# Mutating a minibinder against HypC

The target is the hydrogenase maturation factor HypC from Escherichia coli.

Target sequence: CIGVPGQIRTIDGNQAKVDVCGIQRDVDLTLVGSCDENGQPRVGQWVLVHVGFAMSVINEAEARDTLDALQNMFDVEPDVGALLYGEEK

Starting binder sequence: SVLKIVAILVHQQQNTIYATSDRVYDEEPGLSVKDFIDKAMNQLAGLIDKVVDEAYLEQEDGLSKDEIRPEVISFFMFYIFHHLIKLKKKR

Predicted structure:
């Protein structure tokens, strides 16, 4: 699954439980870190999740923008969804 | 694992991926999403090969480069696609 926004619910080391569209998934936080610049755990923060990795930290507006863009892509260019998701079921 | 190695290596290349995506968008802002990704990927082909080579040398899973390449491509497409979303919002 490519680049779907999710909200971090719990963190254990560099692993997190992330809520992605109502489904809790295991996500590796190695790329973004489990704590922000101030040392605060990222619980409650939004991330873009790709193949089990948190790829970037985003805010709530960026999460909404990403979801809107994904929805529009499926409506207008359904072949792109197949390309980006690799025919995932 | 090879996925973690690939994730780290492609993440290290994100600024180059973004710069390439910026250039493609600036030259042809009317491209479909598919054509945009295809064009950016084509310009990044050399970097993709380099990352595949590096991941192959670092992995301990016994995978071939042909087994690693699709994973590298998937991460490159992630950065290209999500950067395109940002570029369209800039407008």
């Amino acid at each position: 699954c490519i680049g779907v926004p999710g909200q971090i619910r719990t963190i254990d080391g560099n692993q997190a439980k992330v809520d992605v569209c109502g489904i809790q998934r295991d996500v590796d936080l190695t790329l973004v870190g489990s704590c922000d610049e101030n040392g605060q755990p990222r619980v409650g923060q939004w991330v873009l999740v790709h193949v089990g990795f948190a790829m970037s930290v985003i805010n709530e507006a960026e999460a909404r923008d990403t979801l809107d863009a994904l929805q529009n892509m499926f409506d207008v260019e359904p072949d792109v969804g197949a390309l980006l998701y690799g025919e995932e079921k | 694992s090879v996925l973690k190695i690939v994730a780290i290596l492609v993440h290290q290349q994100q600024n180059t991926i973004y710069a390439t995506s910026d250039r493609v968008y600036d030259e042809e802002p009317g491209l479909s999403v598919k054509d945009f990704i295809d064009k950016a990927m084509n310009q990044l082909a050399g970097l993709i090969d380099k990352v595949v080579d590096e991941a192959y040398l670092e992995q301990e899973d016994g995978l071939s480069k042909d087994e690693i390449r699709p994973e590298v491509i998937s991460f490159f497409m992630f950065y290209i696609f999500h950067h395109l979303i940002k570029l369209k919002k800039k407008r």

Every structure and every effect on binding described here comes from computation, not from experiment.

## F81V

Phe81, in binder helix 3, rests against the target's Leu70, Met73 and Leu84. What happens when it shrinks to valine?

Result: A slight predicted gain makes this mutant the incumbent, the design on which further mutations are made. Val81 keeps Met73 and Leu84, while binder Ile85 picks up Leu70 and binder Val33 reaches Met73. The smaller side chain may let its neighbors settle closer.

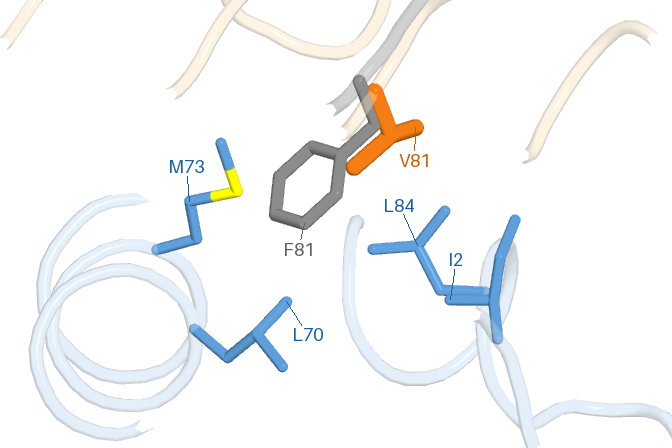
F81V with target Leu70, Met73 and Leu84, showing the old side chain in gray, the new in orange and target residues in blue. Throughout, dashed lines are the polar contacts of just the one model drawn; the description keeps to bonds found in a majority of the models.

## L3M/S74D/M77Q/K88R

Binder Leu3 touches target Phe53, Ser74 hydrogen-bonds to target His50, Met77 meets target Leu83, and Lys88 has no regular partner. How does replacing all four affect binding?

Result: The predicted loss is large. The binder cannot be placed reliably on HypC, so there are no contacts to explain it.

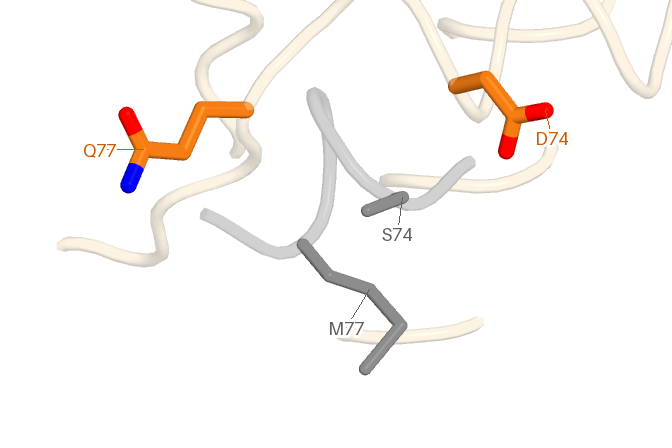
S74D and M77Q, with the old binder overlaid on the new pose and no target residue in drawing range.

## M77Q

What if only binder Met77, which lies against target Leu83, becomes a polar glutamine?

Result: Predicted binding is essentially unchanged, and the incumbent stays. Gln77 shifts to target Leu84, suggesting that the Leu83 contact is dispensable.

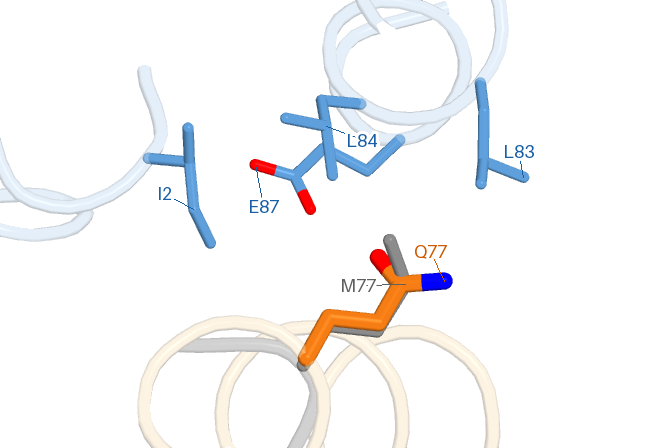
M77Q near target Ile2, Leu83, Leu84 and Glu87.

## L3M/S74D/M77Q

Binder Leu3, Ser74 and Met77 contact target Phe53, His50 and Leu83, respectively. What do these mutations do with binder Lys88 left alone?

Result: This mutant is expected to be a far weaker binder, again without a dependable pose. The earlier loss therefore did not require K88R.

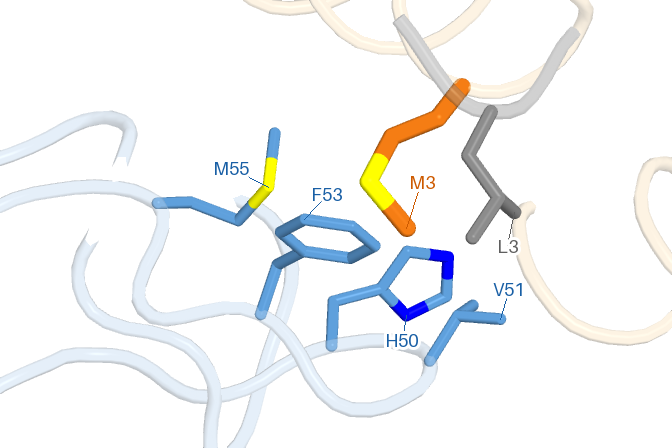
L3M near target His50, Val51, Phe53 and Met55, with the old binder overlaid on the new pose.

## S74D

Binder Ser74 hydrogen-bonds to target His50. What follows from an aspartate here, with nothing else changed?

Result: The prediction holds level, so the mutation is not kept. Asp74 still hydrogen-bonds to His50, which can plausibly pair with either a hydroxyl or a carboxylate.

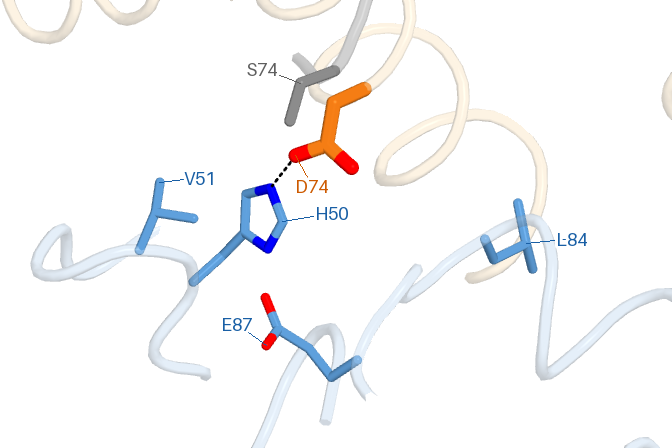
S74D with target His50, Val51, Leu84 and Glu87.

## L3M/I8K/V81F

Binder Leu3 sits on target Phe53, Ile8 grazes target Thr30 and Leu31, and Val81 meets target Met73 and Leu84. How does this combination fare?

Result: It is predicted to diminish binding. Met3 moves to target Val51, Lys8 lies against Leu31, and Phe81 regains target Leu70. Binder Lys4 loses its salt bridge to target Asp28. A charge beside nonpolar Leu31 may be costly, though I8K is not tested alone.

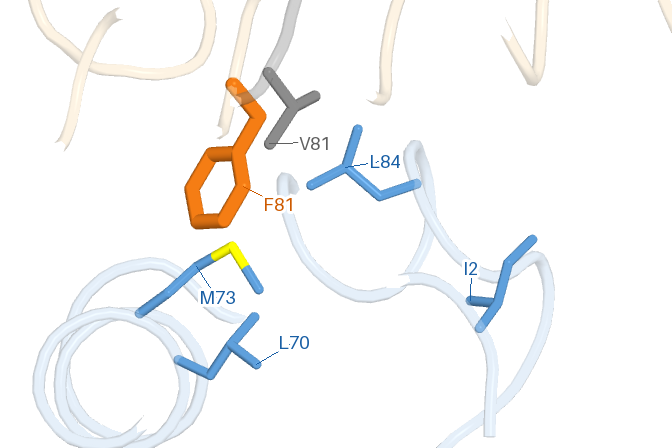
V81F with target Ile2, Leu70, Met73 and Leu84.

## L3M/K34R/E60D/S74D

Binder Lys34 makes a backbone hydrogen bond to target Glu77, and Glu60 lies in a binder loop without lasting target contact. What if both change along with Leu3 and Ser74, the partners of target Phe53 and His50?

Result: No real change is predicted, and the incumbent remains. Arg34 adds a salt bridge to target Asp79, Asp74 adds a hydrogen bond to the backbone of target Cys1, and Met3 moves to target Val51. The new polar bonds may only repay the cost of shedding water.

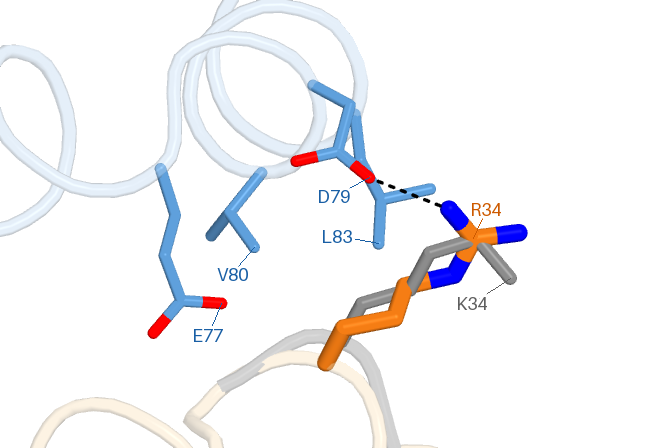
K34R near target Glu77, Asp79 and Val80.

## S32R/S74T/F75V/V81Y

Binder Phe75 covers target His50, Val51, Phe53 and Met55. Ser32 brushes target Glu77, Ser74 bonds to His50, and Val81 touches target Met73 and Leu84. What comes of mutating them together?

Result: A large loss is predicted, and the binding pose becomes uncertain. Removing the broad ring of Phe75 or pushing a tyrosine hydroxyl into nonpolar surroundings could contribute, but neither is isolated.

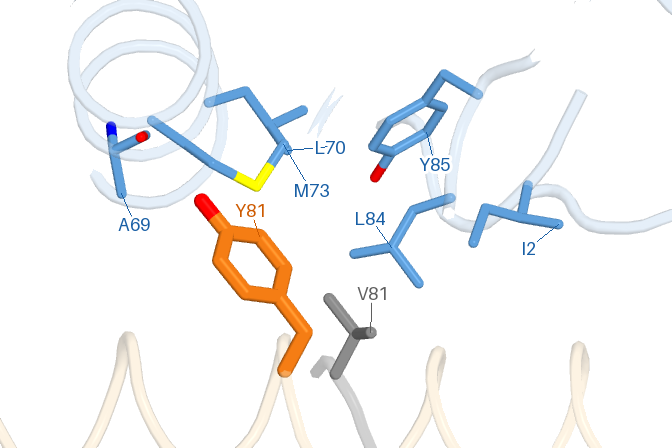
V81Y among target Ala69, Leu70, Met73 and Leu84.

## K4R/H11V/V81W

Binder Lys4 pairs with target Asp28 and contacts target Thr30 and Phe53. His11 leans on target Leu31, and Val81 on target Met73 and Leu84. What effect do arginine, valine and tryptophan have?

Result: The mutant is expected to be a much weaker binder. Arg4 and Val11 keep the old partners, whereas Trp81 leaves Met73 and reaches target Ile2, Thr66, Ala69 and Leu70. Binder Val33 loses target Met73 and Glu77, so the bulky indole may displace helix 2, although the other mutations could share the blame.

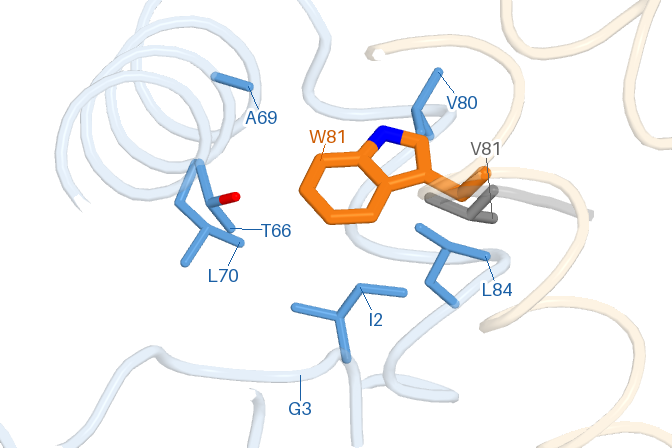
V81W with target Ile2, Thr66, Ala69, Leu70 and Leu84.

## Q14S

Binder Gln14, in helix 1, has no persistent contact with HypC. Does a serine matter here?

Result: The mutation is predicted to be neutral and is set aside. Ser14 also lacks a partner, which probably explains the indifference.

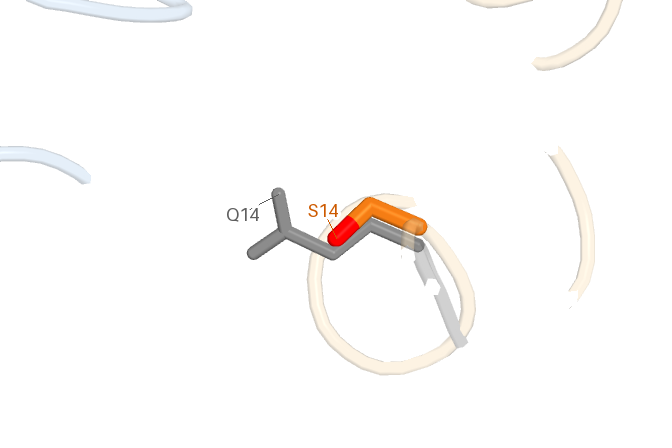
Q14S, with no target residue near enough to draw.

## F78S

Binder Phe78 nestles among target Ile2, Gly3, Leu48, His50 and Met55. What happens when serine replaces the ring?

Result: Predicted binding stays about the same, and Phe78 is retained. Ser78 gives up Leu48 but still touches Ile2, His50 and Met55. Its new hydrogen bond to the Gly3 backbone may offset the lost packing.

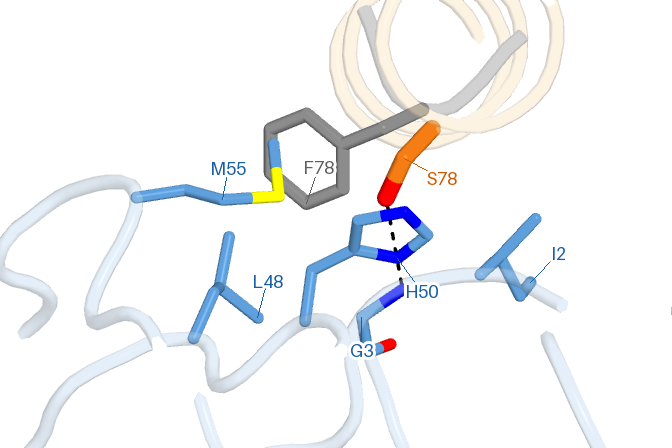
F78S with target Ile2, Gly3, Leu48, His50 and Met55.

## H11K/V33T/E54K/M77E

Binder His11 contacts target Leu31, Val33 lies against target Met73, Glu77 and Val80, and Met77 touches target Leu83. Binder Glu54 has no stable partner. How do these charged and polar replacements fare?

Result: Neither gain nor loss is predicted, so the incumbent stands. Lys11 keeps Leu31, Thr33 adds a hydrogen bond to target Glu77, and Lys54 stays unengaged. The binder's new Glu77 only skims target Ile2 and Leu83, again suggesting that methionine is not essential there.

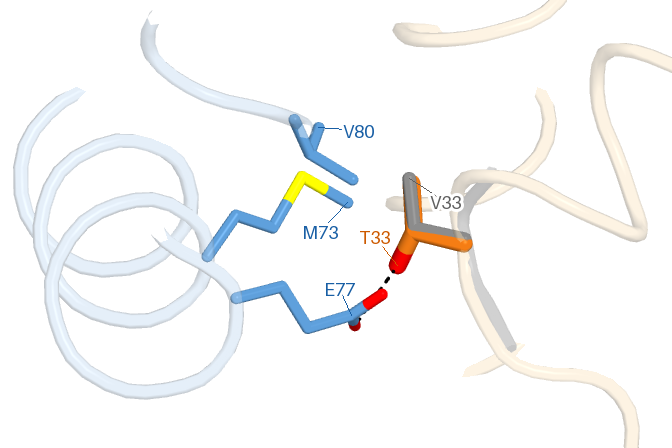
V33T beside target Met73, Glu77 and Val80.

## L3M/K4N/F78Y

Binder Leu3 touches target Phe53, Lys4 bonds to target Asp28 and Thr30, and Phe78 sits in the patch around target Leu48 and His50. What does this trio of mutations do?

Result: It brings a predicted loss. Asn4 trades the salt bridge for a hydrogen bond to Asp28 and lets go of Thr30. Met3 adds target Val51, and Tyr78 keeps the old ring's partners. Losing Thr30 or burying the tyrosine hydroxyl may be responsible.

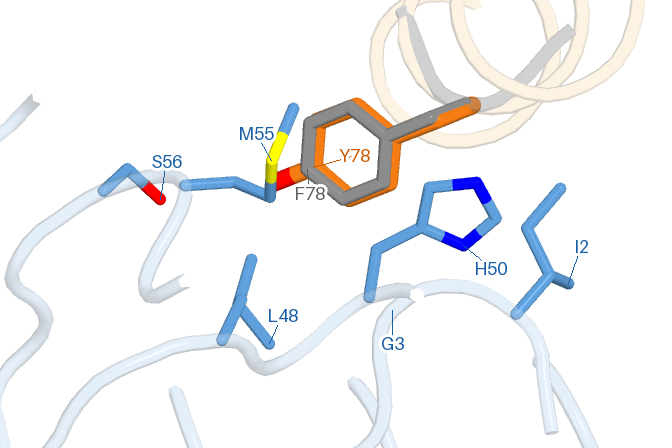
F78Y with target Gly3, Leu48, His50 and Met55.

## L3F

Binder Leu3 lies against target Phe53. What if it becomes aromatic too?

Result: L3F is predicted to diminish binding slightly. Phe3 gains no new partner. Elsewhere, binder Glu71 nears the like-charged target Glu87 and binder Ile85 leaves target Leu70, perhaps reflecting a small, unfavorable shift in pose.

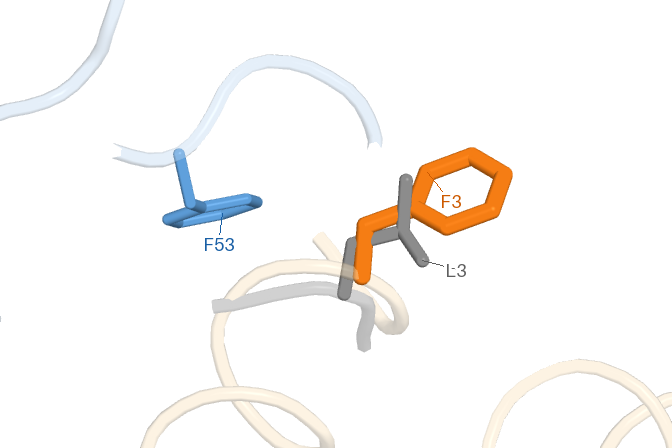
L3F beside target Phe53.

## K4L

Binder Lys4 forms a salt bridge with target Asp28, hydrogen-bonds to target Thr30 and touches target Phe53. What does an uncharged leucine do in its place?

Result: Expected binding hardly moves, and Lys4 stays. Leu4 loses both polar bonds yet still lies against Thr30 and Phe53, so packing may matter more here than charge.

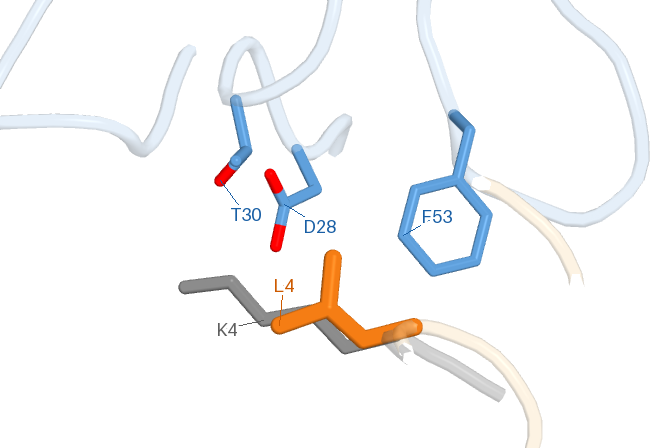
K4L with target Asp28, Thr30 and Phe53.

## F75I/F78Y/H82F/K89G

Binder Phe75 and Phe78 both contact target His50 and Met55, His82 hydrogen-bonds to the backbone of target Gly3, and Lys89 pairs with target Asp65. How does helix 3 respond to changing all four?

Result: Predicted binding falls steeply, leaving no trustworthy pose. Phenylalanine cannot make histidine's hydrogen bond, and glycine cannot form the salt bridge and tends to loosen helices. These are plausible causes, as is the missing ring at 75.

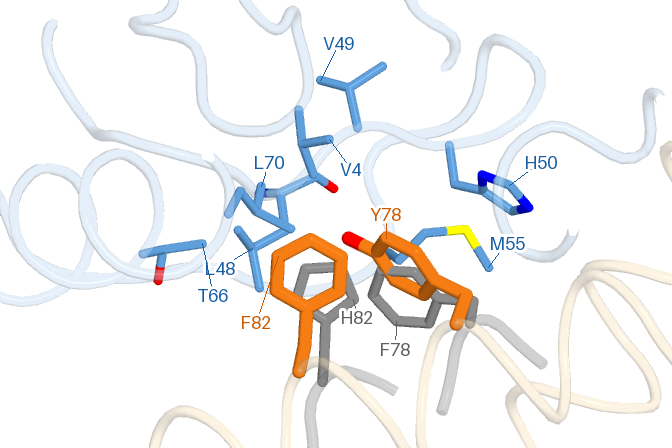
F78Y and H82F near target Leu48, His50, Met55 and Leu70.

## S74D/M77Q/V81F/K88R

Binder Ser74 bonds to target His50, Met77 touches target Leu83, Val81 meets target Met73 and Leu84, and Lys88 has no regular partner. What is the effect of mutating this set?

Result: The combination is predicted to boost binding and becomes the incumbent. Asp74 hydrogen-bonds to both His50 and the backbone of target Cys1, a residue that binder Gln77 and Phe78 now touch too. Phe81 regains target Leu70, and Arg88 forms a salt bridge with target Glu77. S74D and M77Q are each neutral alone, so the benefit may come from Arg88 or from cooperation among the mutations.

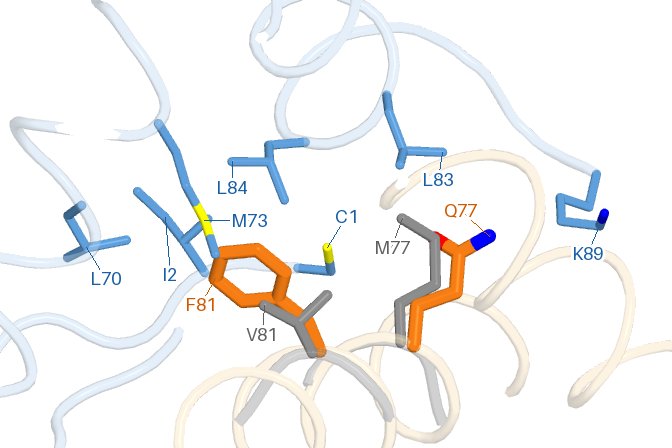
V81F and M77Q with target Cys1, Leu70, Met73, Leu83 and Leu84.

## A7V/I8K/I73K/Q77F

In the new incumbent, Ala7 contacts target Phe53, Ile8 target Thr30 and Leu31, and Gln77 target Cys1, while Ile73 has no consistent contact. What do two larger nonpolar side chains and two lysines do?

Result: A far weaker binder is expected, and its placement is unreliable. I8K again appears in a losing mutant, but crowding at binder position 7 or 77 is also possible.

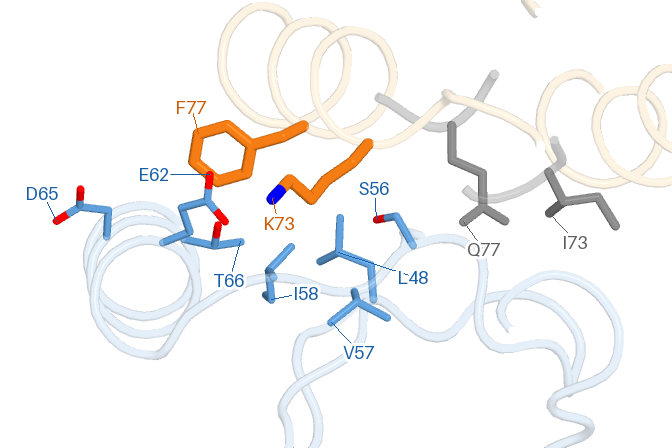
Q77F and I73K near target Leu48, Val57, Ile58 and Glu62, with the old binder overlaid on the new pose.

## V2A/L3M/E71M

Binder Leu3 touches target Phe53, whereas binder Val2 and Glu71 make no sustained contact. What happens when all three change?

Result: There is a slight predicted gain, and the mutations are kept. Met3 still touches Phe53, and Ala2 and Met71 have no steady partners, so the contacts do not explain the difference.

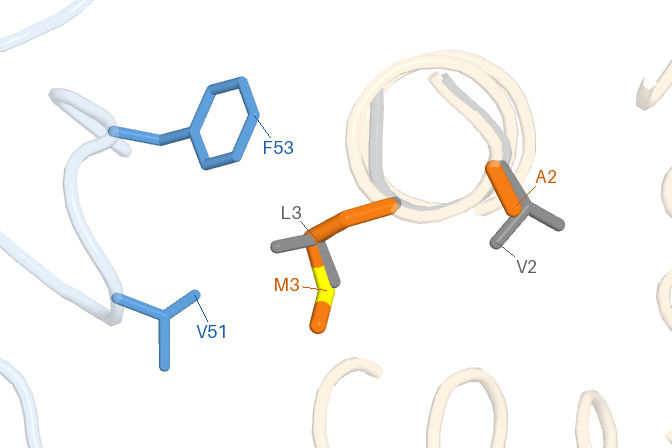
L3M and V2A near target Val51 and Phe53.

## The resulting design

This last mutant is the best overall and is expected to be a far stronger binder than the start. It carries V2A/L3M/E71M/S74D/M77Q/K88R, with position 81 back to phenylalanine.

Final binder sequence: SAMKIVAILVHQQQNTIYATSDRVYDEEPGLSVKDFIDKAMNQLAGLIDKVVDEAYLEQEDGLSKDEIRPMVIDFFQFYIFHHLIKLRKKR

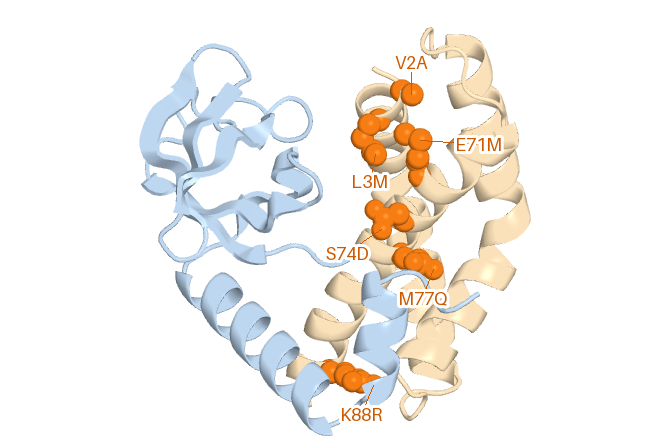
The whole final complex, with HypC in pale blue, the binder in pale orange and side chains that differ from the start as orange spheres.

## What HypC wants from a binder

The predictions favor a helix 3 with a largely nonpolar face: Phe75 and Phe78 over target His50 and Met55, and phenylalanine or valine at 81 against target Met73. Serine is also tolerated at 78. Around this core, the best design has polar partners: Asp74 for target Cys1 and His50, His82 for target Gly3, and Arg88 and Lys89 for target Glu77 and Asp65.

On helix 1, they favor methionine or leucine at 3 and lysine or leucine at 4, all against target Phe53. On helix 2, Val33 covers target Met73 and Val80.

They argue against tyrosine or tryptophan at binder position 81, lysine at 8, tyrosine at 78 and smaller branched residues at 75, though each is seen only in combination. Context matters as well: L3M/S74D/M77Q/K88R gives a large predicted loss alongside Val81, yet all four mutations belong to the best design.